Q: The target is a bacterial polyketide cyclase, and the binder is a nanobody. Both chains are numbered sequentially, as shown.
Target: MCVSGRRRASWSRQRRHRRQRRQRRHRRDASARPPTEGRDPPMTDNRAAFEHFVELFYTRKRVAEAFDYLVADNYRQHNPNIPDGPAAAVEALTPKFDGSPDATFSAERILVDGDLAMVHVRASRPGAADAAVADIYRFEDGRIVEHWDVLQPVPGTSVHDHPMF
Starting nanobody: QVQLVQSGGGLVQAGGSLRLSCAASVRNLRILLMGWYRQAPGKQRELVADIFSSGSTDYADSGKGRFTISRDNAKNTVYLQMNRLKPEDTAVYYCHAFARGSRPVEAWGQGTQVTVSS

Backbone model:
Amino acid sequence: MCVSGRRRASWSRQRRHRRQRRQRRHRRDASARPPTEGRDPPMTDNRAAFEHFVELFYTRKRVAEAFDYLVADNYRQHNPNIPDGPAAAVEALTPKFDGSPDATFSAERILVDGDLAMVHVRASRPGAADAAVADIYRFEDGRIVEHWDVLQPVPGTSVHDHPMF
Amino acid sequence: QVQLVQSGGGLVQAGGSLRLSCAASVRNLRILLMGWYRQAPGKQRELVADIFSSGSTDYADSGKGRFTISRDNAKNTVYLQMNRLKPEDTAVYYCHAFARGSRPVEAWGQGTQVTVSS
């Protein structure tokens, strides 16, 4: 078996460049300046929306408001302890967030690539070890429709001197 | 589409008060929160206060106890009452809103200068 797979990587770059070129071609007759007089793209792209969601949900611990802002009704949950749908998620999470005044959830890293977003979180509670969390979300039509997570306790020892975050 | 039109602002002596207003014009959208950010020269834009559609409010520490956000739902307008102003409150103040139609929408007001003289 020889298997030919030689076209995949360059295809993705071509599609991105073609999108930008299409915008340039449509600007030809926008004579003095582009038709986008606002100069900036909409602040509601997935990255901008996700950063606001992270602020509301993790930093400010406003679970219901964060979900109302960005989470769709057909929200699918892959954490085995949380049911599907935004209402069930809000009910399950509120005691851990809004209902836990001493708990903190620090967003250490945010990544957004197309319809996938991830936040790398340090979760802290008094009297317990910190947890490292990766929360992964999928967007559809500008809303969050799906969630996965990975959790690890922060260990008390390390083979090196730099922090786990 | 959301349009935010600000009014108020100006020059005031330290210890004085100002009231900022922001009227929202929306079509086929539900406003989820409105609020105020500020940006001083050479600094990042920062939250001052916002109010959610539920009526719940959040305040940044810098203005807590001195600033009050309120909303007139009939006029779709929010107000920021700023009391006991300090020179450190000098900034451009921006109205901000999140709304939801078929997709999330974010809007900003044009900005208004607040200058507090010592």
């Amino acid at each position: 078996m020889c298997v030919s797979g030689r076209r995949r990587a360059s295809w993705s770059r071509q599609r991105r460049h073609r999108r930008q070129r299409r915008q340039r071609r449509h600007r030809r007759d926008a004579s003095a300046r582009p038709p986008t007089e606002g100069r900036d793209p909409p602040m509601t792209d997935n990255r901008a929306a996700f950063e606001h969601f992270v602020e509301l949900f993790y930093t400010r611990k406003r679970v219901a408001e964060a979900f109302d802002y960005l989470v769709a009704d057909n929200y699918r949950q892959h954490n085995p302890n949380i049911p599907d749908g935004p209402a069930a998620a809000v009910e399950a999470l509120t005691p851990k967030f809004d209902g836990s005044p001493d708990a903190t959830f620090s967003a250490e890293r945010i990544l957004v690539d197309g319809d996938l977003a991830m936040v790398h979180v340090r979760a802290s509670r008094p009297g317990a070890a910190d947890a490292a969390v990766a929360d992964i979300y999928r967007f559809e039509d500008g809303r969050i429709v799906e969630h996965w997570d990975v959790l690890q306790p922060v260990p008390g020892t390390s083979v090196h001197d730099h922090p786990m975050f | 589409q959301v349009q935010l039109v600000q009014s108020g602002g100006g020059l005031v002596q330290a210890g004085g008060s100002l009231r900022l207003s922001c009227a929202a014009s929306v079509r086929n959208l539900r406003i989820l929160l409105m609020g105020w950010y500020r940006q001083a020269p050479g600094k990042q834009r920062e939250l001052v206060a916002d109010i959610f559609s539920s009526g719940s409010t959040d305040y940044a520490d810098s203005g807590k106890g001195r600033f009050t956000i309120s909303r007139d739902n009939a006029k779709n307008t929010v107000y920021l009452q700023m009391n006991r102003l300090k020179p450190e409150d000098t900034a451009v103040y921006y109205c901000h809103a999140f709304a939801r139609g078929s997709r999330p929408v974010e809007a900003w007001g044009q900005g208004t200068q607040v200058t507090v003289s010592s």
Where does the nanobody sit?

A: No binding was measured here: the structures and every outcome come from a model. In the predicted complex, the nanobody covers a patch of mixed charge. The target offers positive R60, R62 and R143, negative E65, D68 and D141, and a greasier area around L56, Y69 and L70. In the binder, R30 pairs with D68, D50 with R60, and D58 with R60 and R62. F52 lies against L56, R62 and E65, and F98 against H52 and Y69. R100 through E106 cover the region from D68 to R143 and the stretch near M43 and T44.

Q: Trial 1 makes two mutations, F to M at position 52 and D to E at position 58. What happens?

A: F52 rests on the target's L56, R62 and E65, while D58 forms salt bridges with R60 and R62. By the model, the double mutant is less likely to bind, so the starting design remains the parent. No reliable placement emerges, so the new contacts can't be read. E keeps the charge of D but is longer, which may upset a close fit; the pair doesn't show which mutation matters.

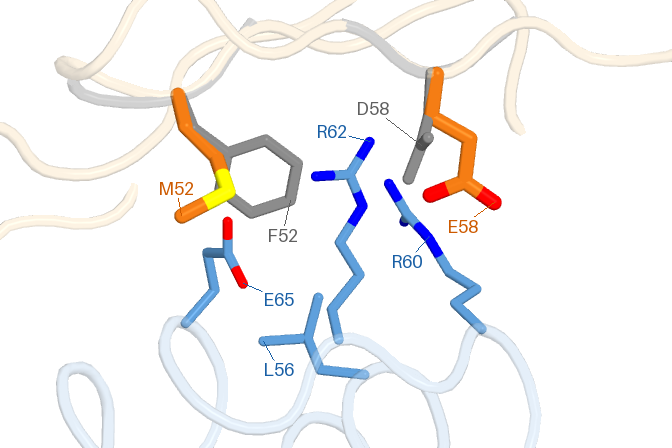
F to M at position 52 and D to E at position 58, laid onto the earlier pose, with the old side chains gray, the new ones orange and the target's L56, R60, R62 and E65 blue. Dashes in these pictures mark polar contacts in a single prediction; the text follows the consensus of the predictions, so the two can differ.

Q: Trial 2 tries F to S at position 52 with F to L at position 98. Does the interface tolerate losing two aromatic rings?

A: F52 has the contacts just described, and F98 touches the target's H52 and Y69. This pair is predicted to be advantageous and becomes the parent. S52 now meets only E65, while L98 keeps H52 and Y69 and adds L56. The binder shifts: D50 gains a salt bridge with R62, but D58 loses its own with R62. Perhaps a small polar residue suits the charged surroundings of position 52 better than a ring, though the two mutations aren't separated.

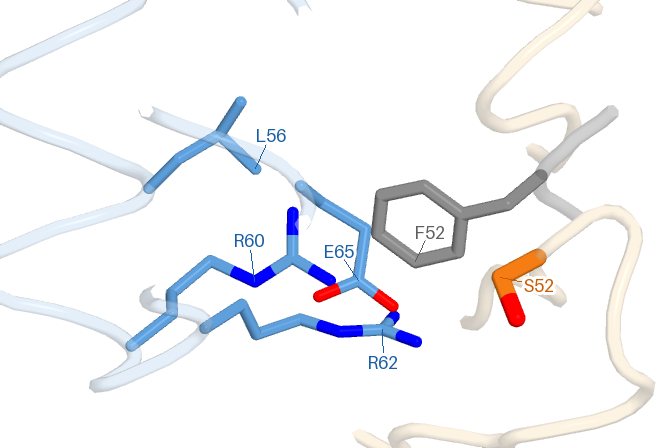
F to S at position 52, beside the target's L56, R60, R62 and E65.

Q: Trial 3 puts in large aromatics: R to W at position 100 and S to Y at position 102. How does that go?

A: In the parent, R100 hydrogen-bonds to the backbone of the target's D68 and lies along R143, despite their like charges. S102 only grazes R143. The double mutant is expected to be a far weaker binder, and the parent stays. The model finds no trustworthy pose for it. One plausible reason is that W is bulky and lacks the positive charge R100 brings near D68.

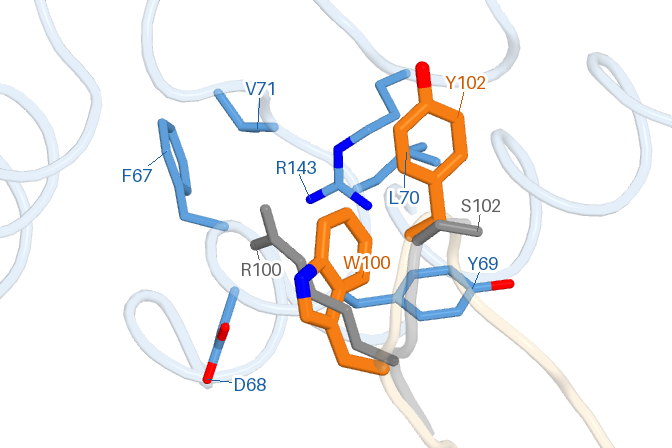
R to W at position 100 and S to Y at position 102, laid onto the earlier pose, with the target's F67, D68, Y69, L70, V71 and R143.

Q: Trial 4 changes position 102 alone, S to N. Is that gentler?

A: S102 has only that slight touch on the target's R143. The mutation is predicted to be tolerated, with affinity about level, so it isn't carried forward. N102 makes a hydrogen bond to R143 through its backbone, while R103 loses its bond to the backbone of D141. One contact gained and one lost may roughly cancel.

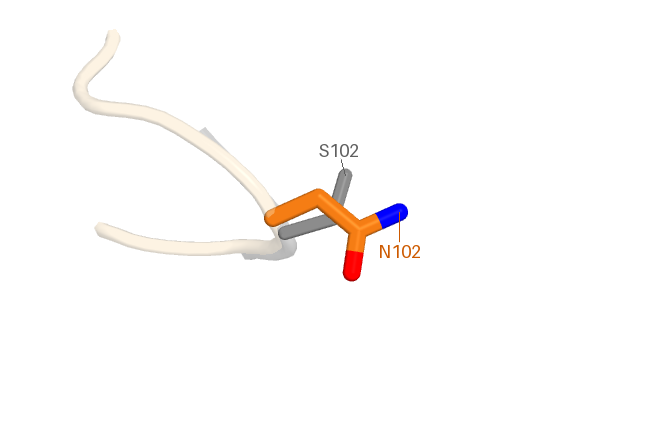
S to N at position 102, with the old binder laid onto the new pose and no target residue close enough to be drawn.

Q: Trial 5 brings in charge: S to R at position 52 and S to E at position 56. What does the model say?

A: S52 sits against the target's E65, and S56 hydrogen-bonds to R62 through both backbone and side chain. Together the mutations are predicted to be severely damaging, and the parent is kept. No dependable pose results. Opposite charges face both new side chains, so charge alone would not foretell this; their larger size may be the problem.

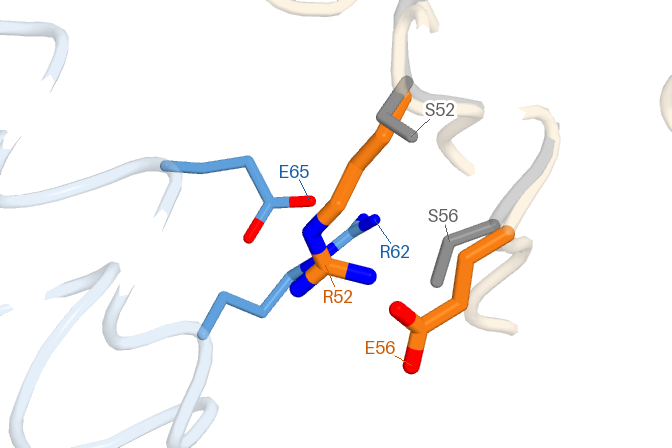
S to R at position 52 and S to E at position 56, laid onto the earlier pose, with the target's R62 and E65.

Q: Trial 6 returns to S to N at position 102 and adds M to I at position 34. Does the company matter?

A: M34 has no lasting contact with the target, and S102 still only grazes R143. The pair is expected to enhance affinity and becomes the new parent. N102 again bonds to R143 through its backbone, and I34 still doesn't reach the target. Since the position 102 mutation alone came out level, the gain seems to depend on I34, but the contacts don't say how.

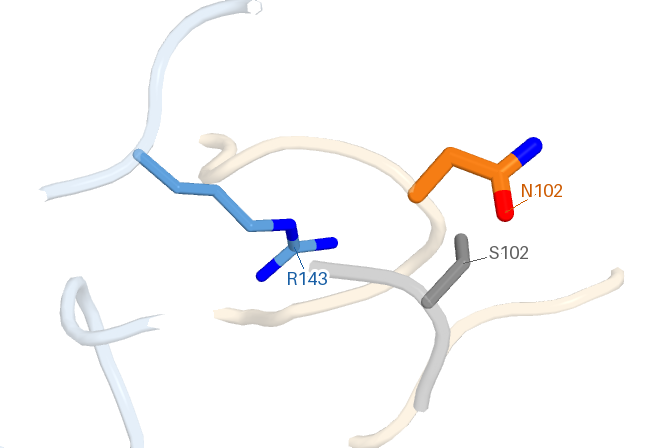
S to N at position 102, beside the target's R143.

Q: Trial 7 is H to S at position 96. Does so marginal a residue count?

A: H96 just brushes the target's H52. Even so, the mutant is less likely to bind, by the model, and the parent stands. S96 has no steady contact, and the binder shifts: G101 loses its backbone bond to R143, and E106 loses its bond to H52. The smaller side chain may leave the loop less well supported.

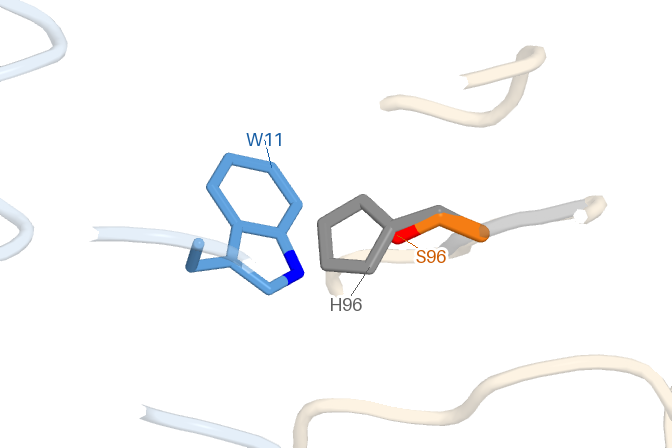
H to S at position 96, with the old binder laid onto the new pose and the target's W11 drawn.

Q: Trial 8 pairs D to E at position 50 with N to Y at position 102. Is the retained negative charge enough?

A: D50 bridges both R60 and R62 of the target, and N102 bonds to R143 through its backbone. The double mutant is expected to be a weaker binder, so nothing changes in the parent. E50 keeps R60 but not R62. Y102 reaches D141 instead, and backbone bonds from S56 to R62 and from G101 to R143 vanish. The longer E may fit less well between the two arginines, though Y102 could share the blame.

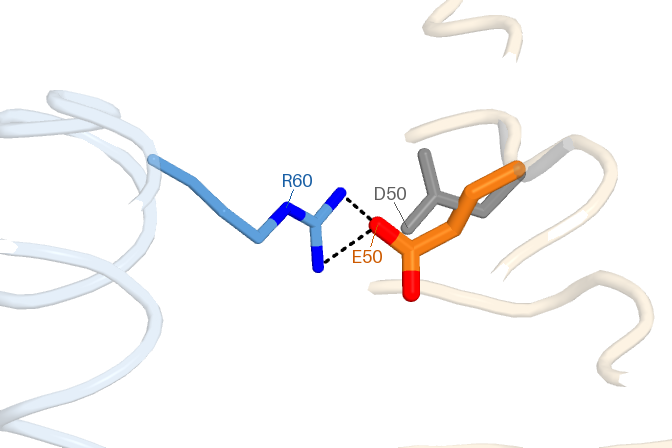
D to E at position 50, with the old binder laid onto the new pose and the target's R60.

Q: Trial 9 combines N to Y at position 102 with P to D at position 104. What follows?

A: N102 holds its backbone bond to the target's R143, and P104 lies on Y69 and L70. The mutations are predicted to be damaging together, and the parent is retained. Y102 merely skims R143, and D104 keeps Y69 but not L70. Elsewhere, R100 loses its bond to the backbone of V71. A charged D is probably a poorer match than P for greasy L70.

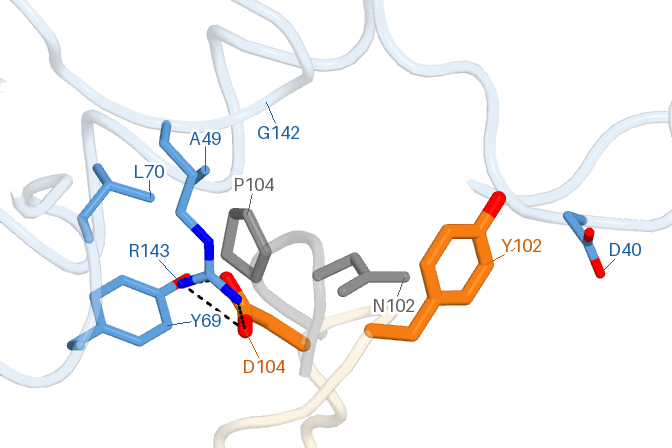
P to D at position 104 and N to Y at position 102, near the target's D40, A49, Y69, L70, G142 and R143.

Q: Trial 10 makes R to W at position 100 again, now with E to N at position 106. Does the new partner help?

A: R100 bonds to the backbone of the target's D68 and V71, and E106 bonds to T44 and H52. The pair is expected to reduce affinity greatly, leaving the parent in place. Again no reliable pose appears. Both mutations remove a charge, which may cost the loop its anchoring, but their effects can't be divided.

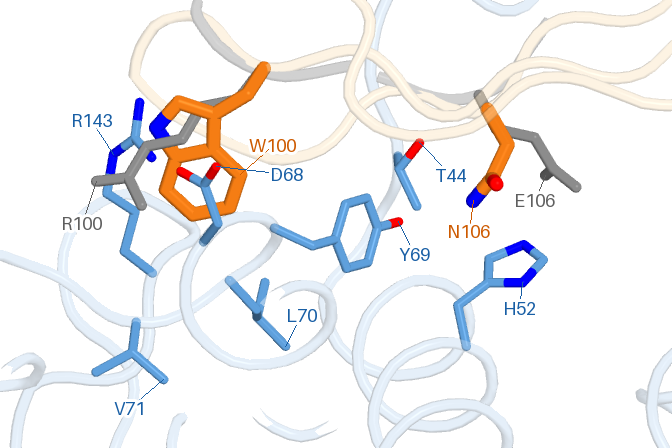
R to W at position 100 and E to N at position 106, laid onto the earlier pose, with the target's T44, H52, D68, Y69, L70, V71 and R143.

Q: Trial 11 is D to Q at position 50 with S to E at position 56. Can a negative charge be moved from one position to the other?

A: D50 bridges the target's R60 and R62, while S56 has its two hydrogen bonds to R62. By the model, this mutant is much less likely to bind, and the parent is unchanged. Q50 scarcely meets R60. E56 lies against R62 without a salt bridge, although D58 gains one there. Neutral Q cannot replace the ionic pairing of D50, a likely part of the loss.

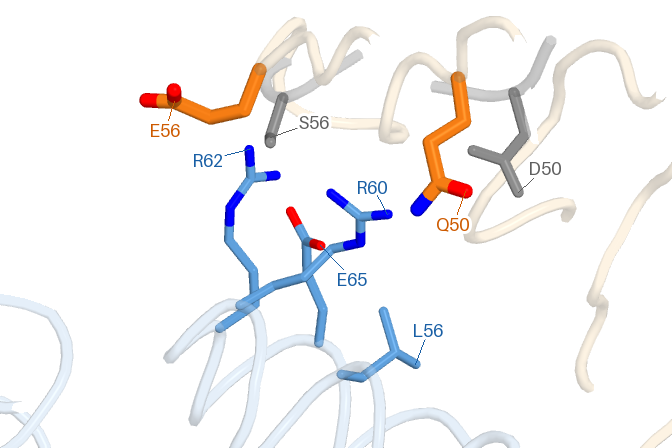
S to E at position 56 and D to Q at position 50, near the target's L56, R60, R62 and E65.

Q: Trial 12 tries S to R at position 56 and R to L at position 100. How does the site respond?

A: S56 bonds to the target's R62, and R100 to the backbone of D68 and V71. The double mutant is expected to be a weaker binder, and the parent carries on. R56 pairs with the target's D98 but crowds the like-charged R62. L100 rests on Y69, and the backbone bonds from G101 and N102 to R143 disappear. L cannot make the side-chain hydrogen bonds of R100, which may contribute.

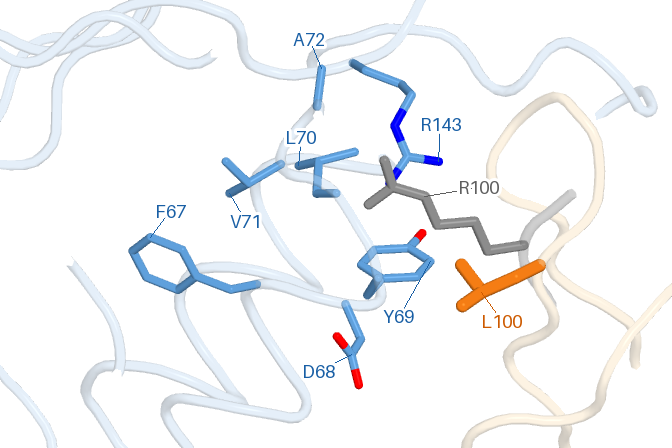
R to L at position 100, near the target's F67, D68, Y69, L70, V71, A72 and R143.

Q: Trial 13 is a trim at position 32, L to V. Is less bulk useful there?

A: L32 lies against the target's D68 and Y69. The mutation is predicted to be highly advantageous, and V32 enters the parent. V32 keeps both neighbors and also touches E65. The smaller side chain may simply fit more neatly, but one added contact hardly accounts for so large a gain.

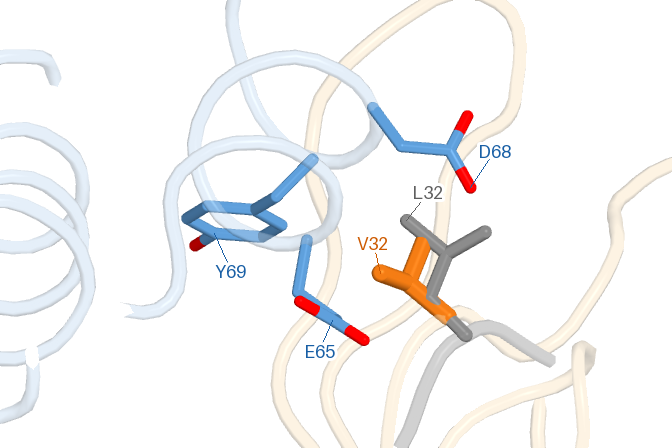
L to V at position 32, beside the target's E65, D68 and Y69.

Q: Trial 14 is V to P at position 105. What does that do to the loop?

A: V105 lightly touches the target's T44 and Y69. The mutant is expected to be a weaker binder, so V105 stays in the parent. P105 gains contact with H52 and Y69, yet G101 loses its bond to R143 and R103 its contacts with D141. P restricts the backbone, which may disturb these neighbors.

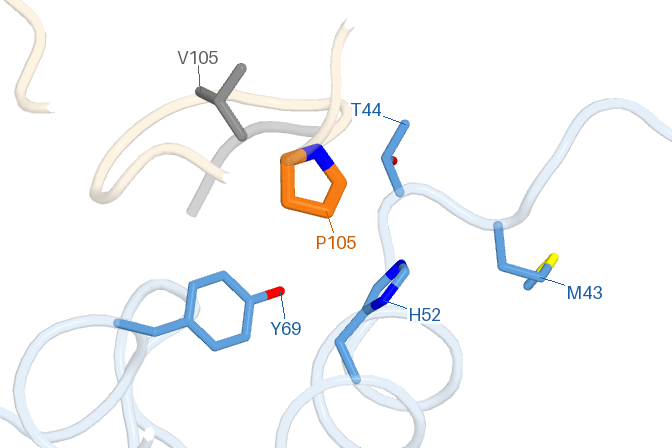
V to P at position 105, near the target's M43, T44, H52 and Y69.

Q: Trial 15 swaps one positive residue for another, R to K at position 30. Are they equivalent here?

A: R30 forms a salt bridge with the target's D68. The swap is predicted to be neutral, and the parent keeps R30. K30 makes the same salt bridge, so positive charge is probably what matters most.

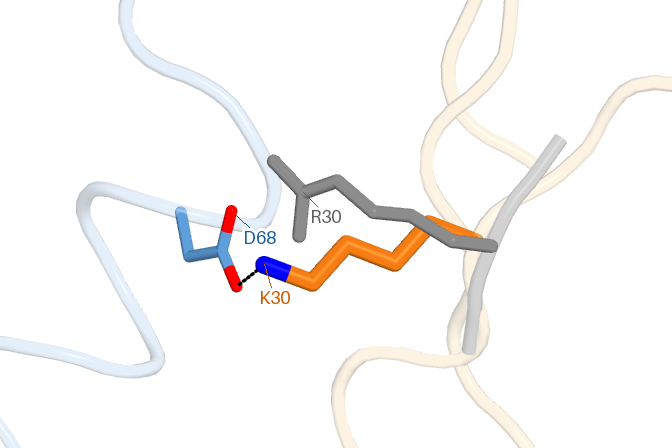
R to K at position 30, beside the target's D68.

Q: Trial 16 reverses a charge, E to K at position 106. What is the result?

A: E106 bonds to the target's T44 through its backbone and to H52 through its side chain. The mutation is predicted to be damaging, and the parent is not replaced. K106 only skims H52 and Y69, and G101 loses its bond to R143. A positive side chain seems a poor substitute for E beside H52.

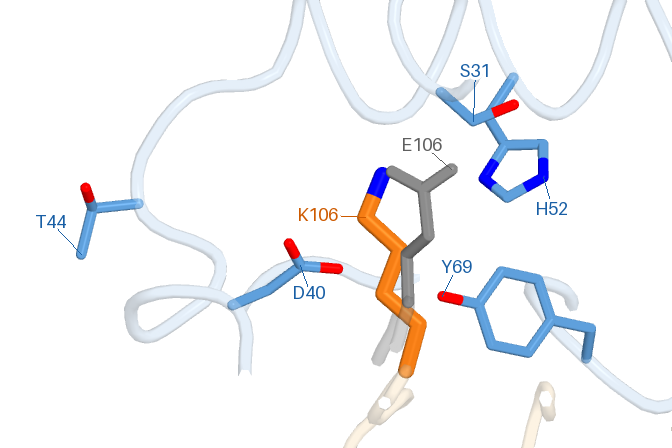
E to K at position 106, near the target's S31, D40, T44, H52 and Y69.

Q: Which design finishes best?

A: The parent set in trial 13, carrying V32, I34, S52, L98 and N102. It is predicted to be a far stronger binder than the starting nanobody.
Final nanobody: QVQLVQSGGGLVQAGGSLRLSCAASVRNLRIVLIGWYRQAPGKQRELVADISSSGSTDYADSGKGRFTISRDNAKNTVYLQMNRLKPEDTAVYYCHALARGNRPVEAWGQGTQVTVSS

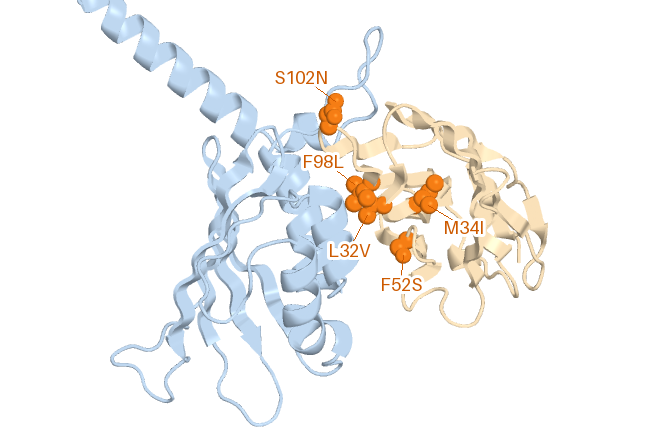
The whole final complex, target pale blue and binder pale orange, with the side chains that differ from the start as orange spheres.

Q: What, then, does this target want from a binder?

A: The predictions favor matching its charges. Keep D50 facing R60 and R62, and a positive residue, R or K, at position 30 facing D68. E106 suits H52 and T44; K there is unfavorable. R100 looks valuable near D68 and V71, since W and L both accompany losses, though always alongside a second mutation.

Size matters too. V is favored over L at position 32, beside E65, D68 and Y69. S52 and L98 improve the design as a pair, so their shares are unknown. S56 is best left small: E and R appear there only in losing pairs. At position 102, S and N are equivalent alone, while Y appears only in losing combinations. P104 suits Y69 and L70, with D doubtful.

Finally, protect the loop that holds R143 and D141. H96 and V105 touch the target little, yet changing either alone is predicted to weaken binding. I34 is worth keeping, although its benefit remains unexplained.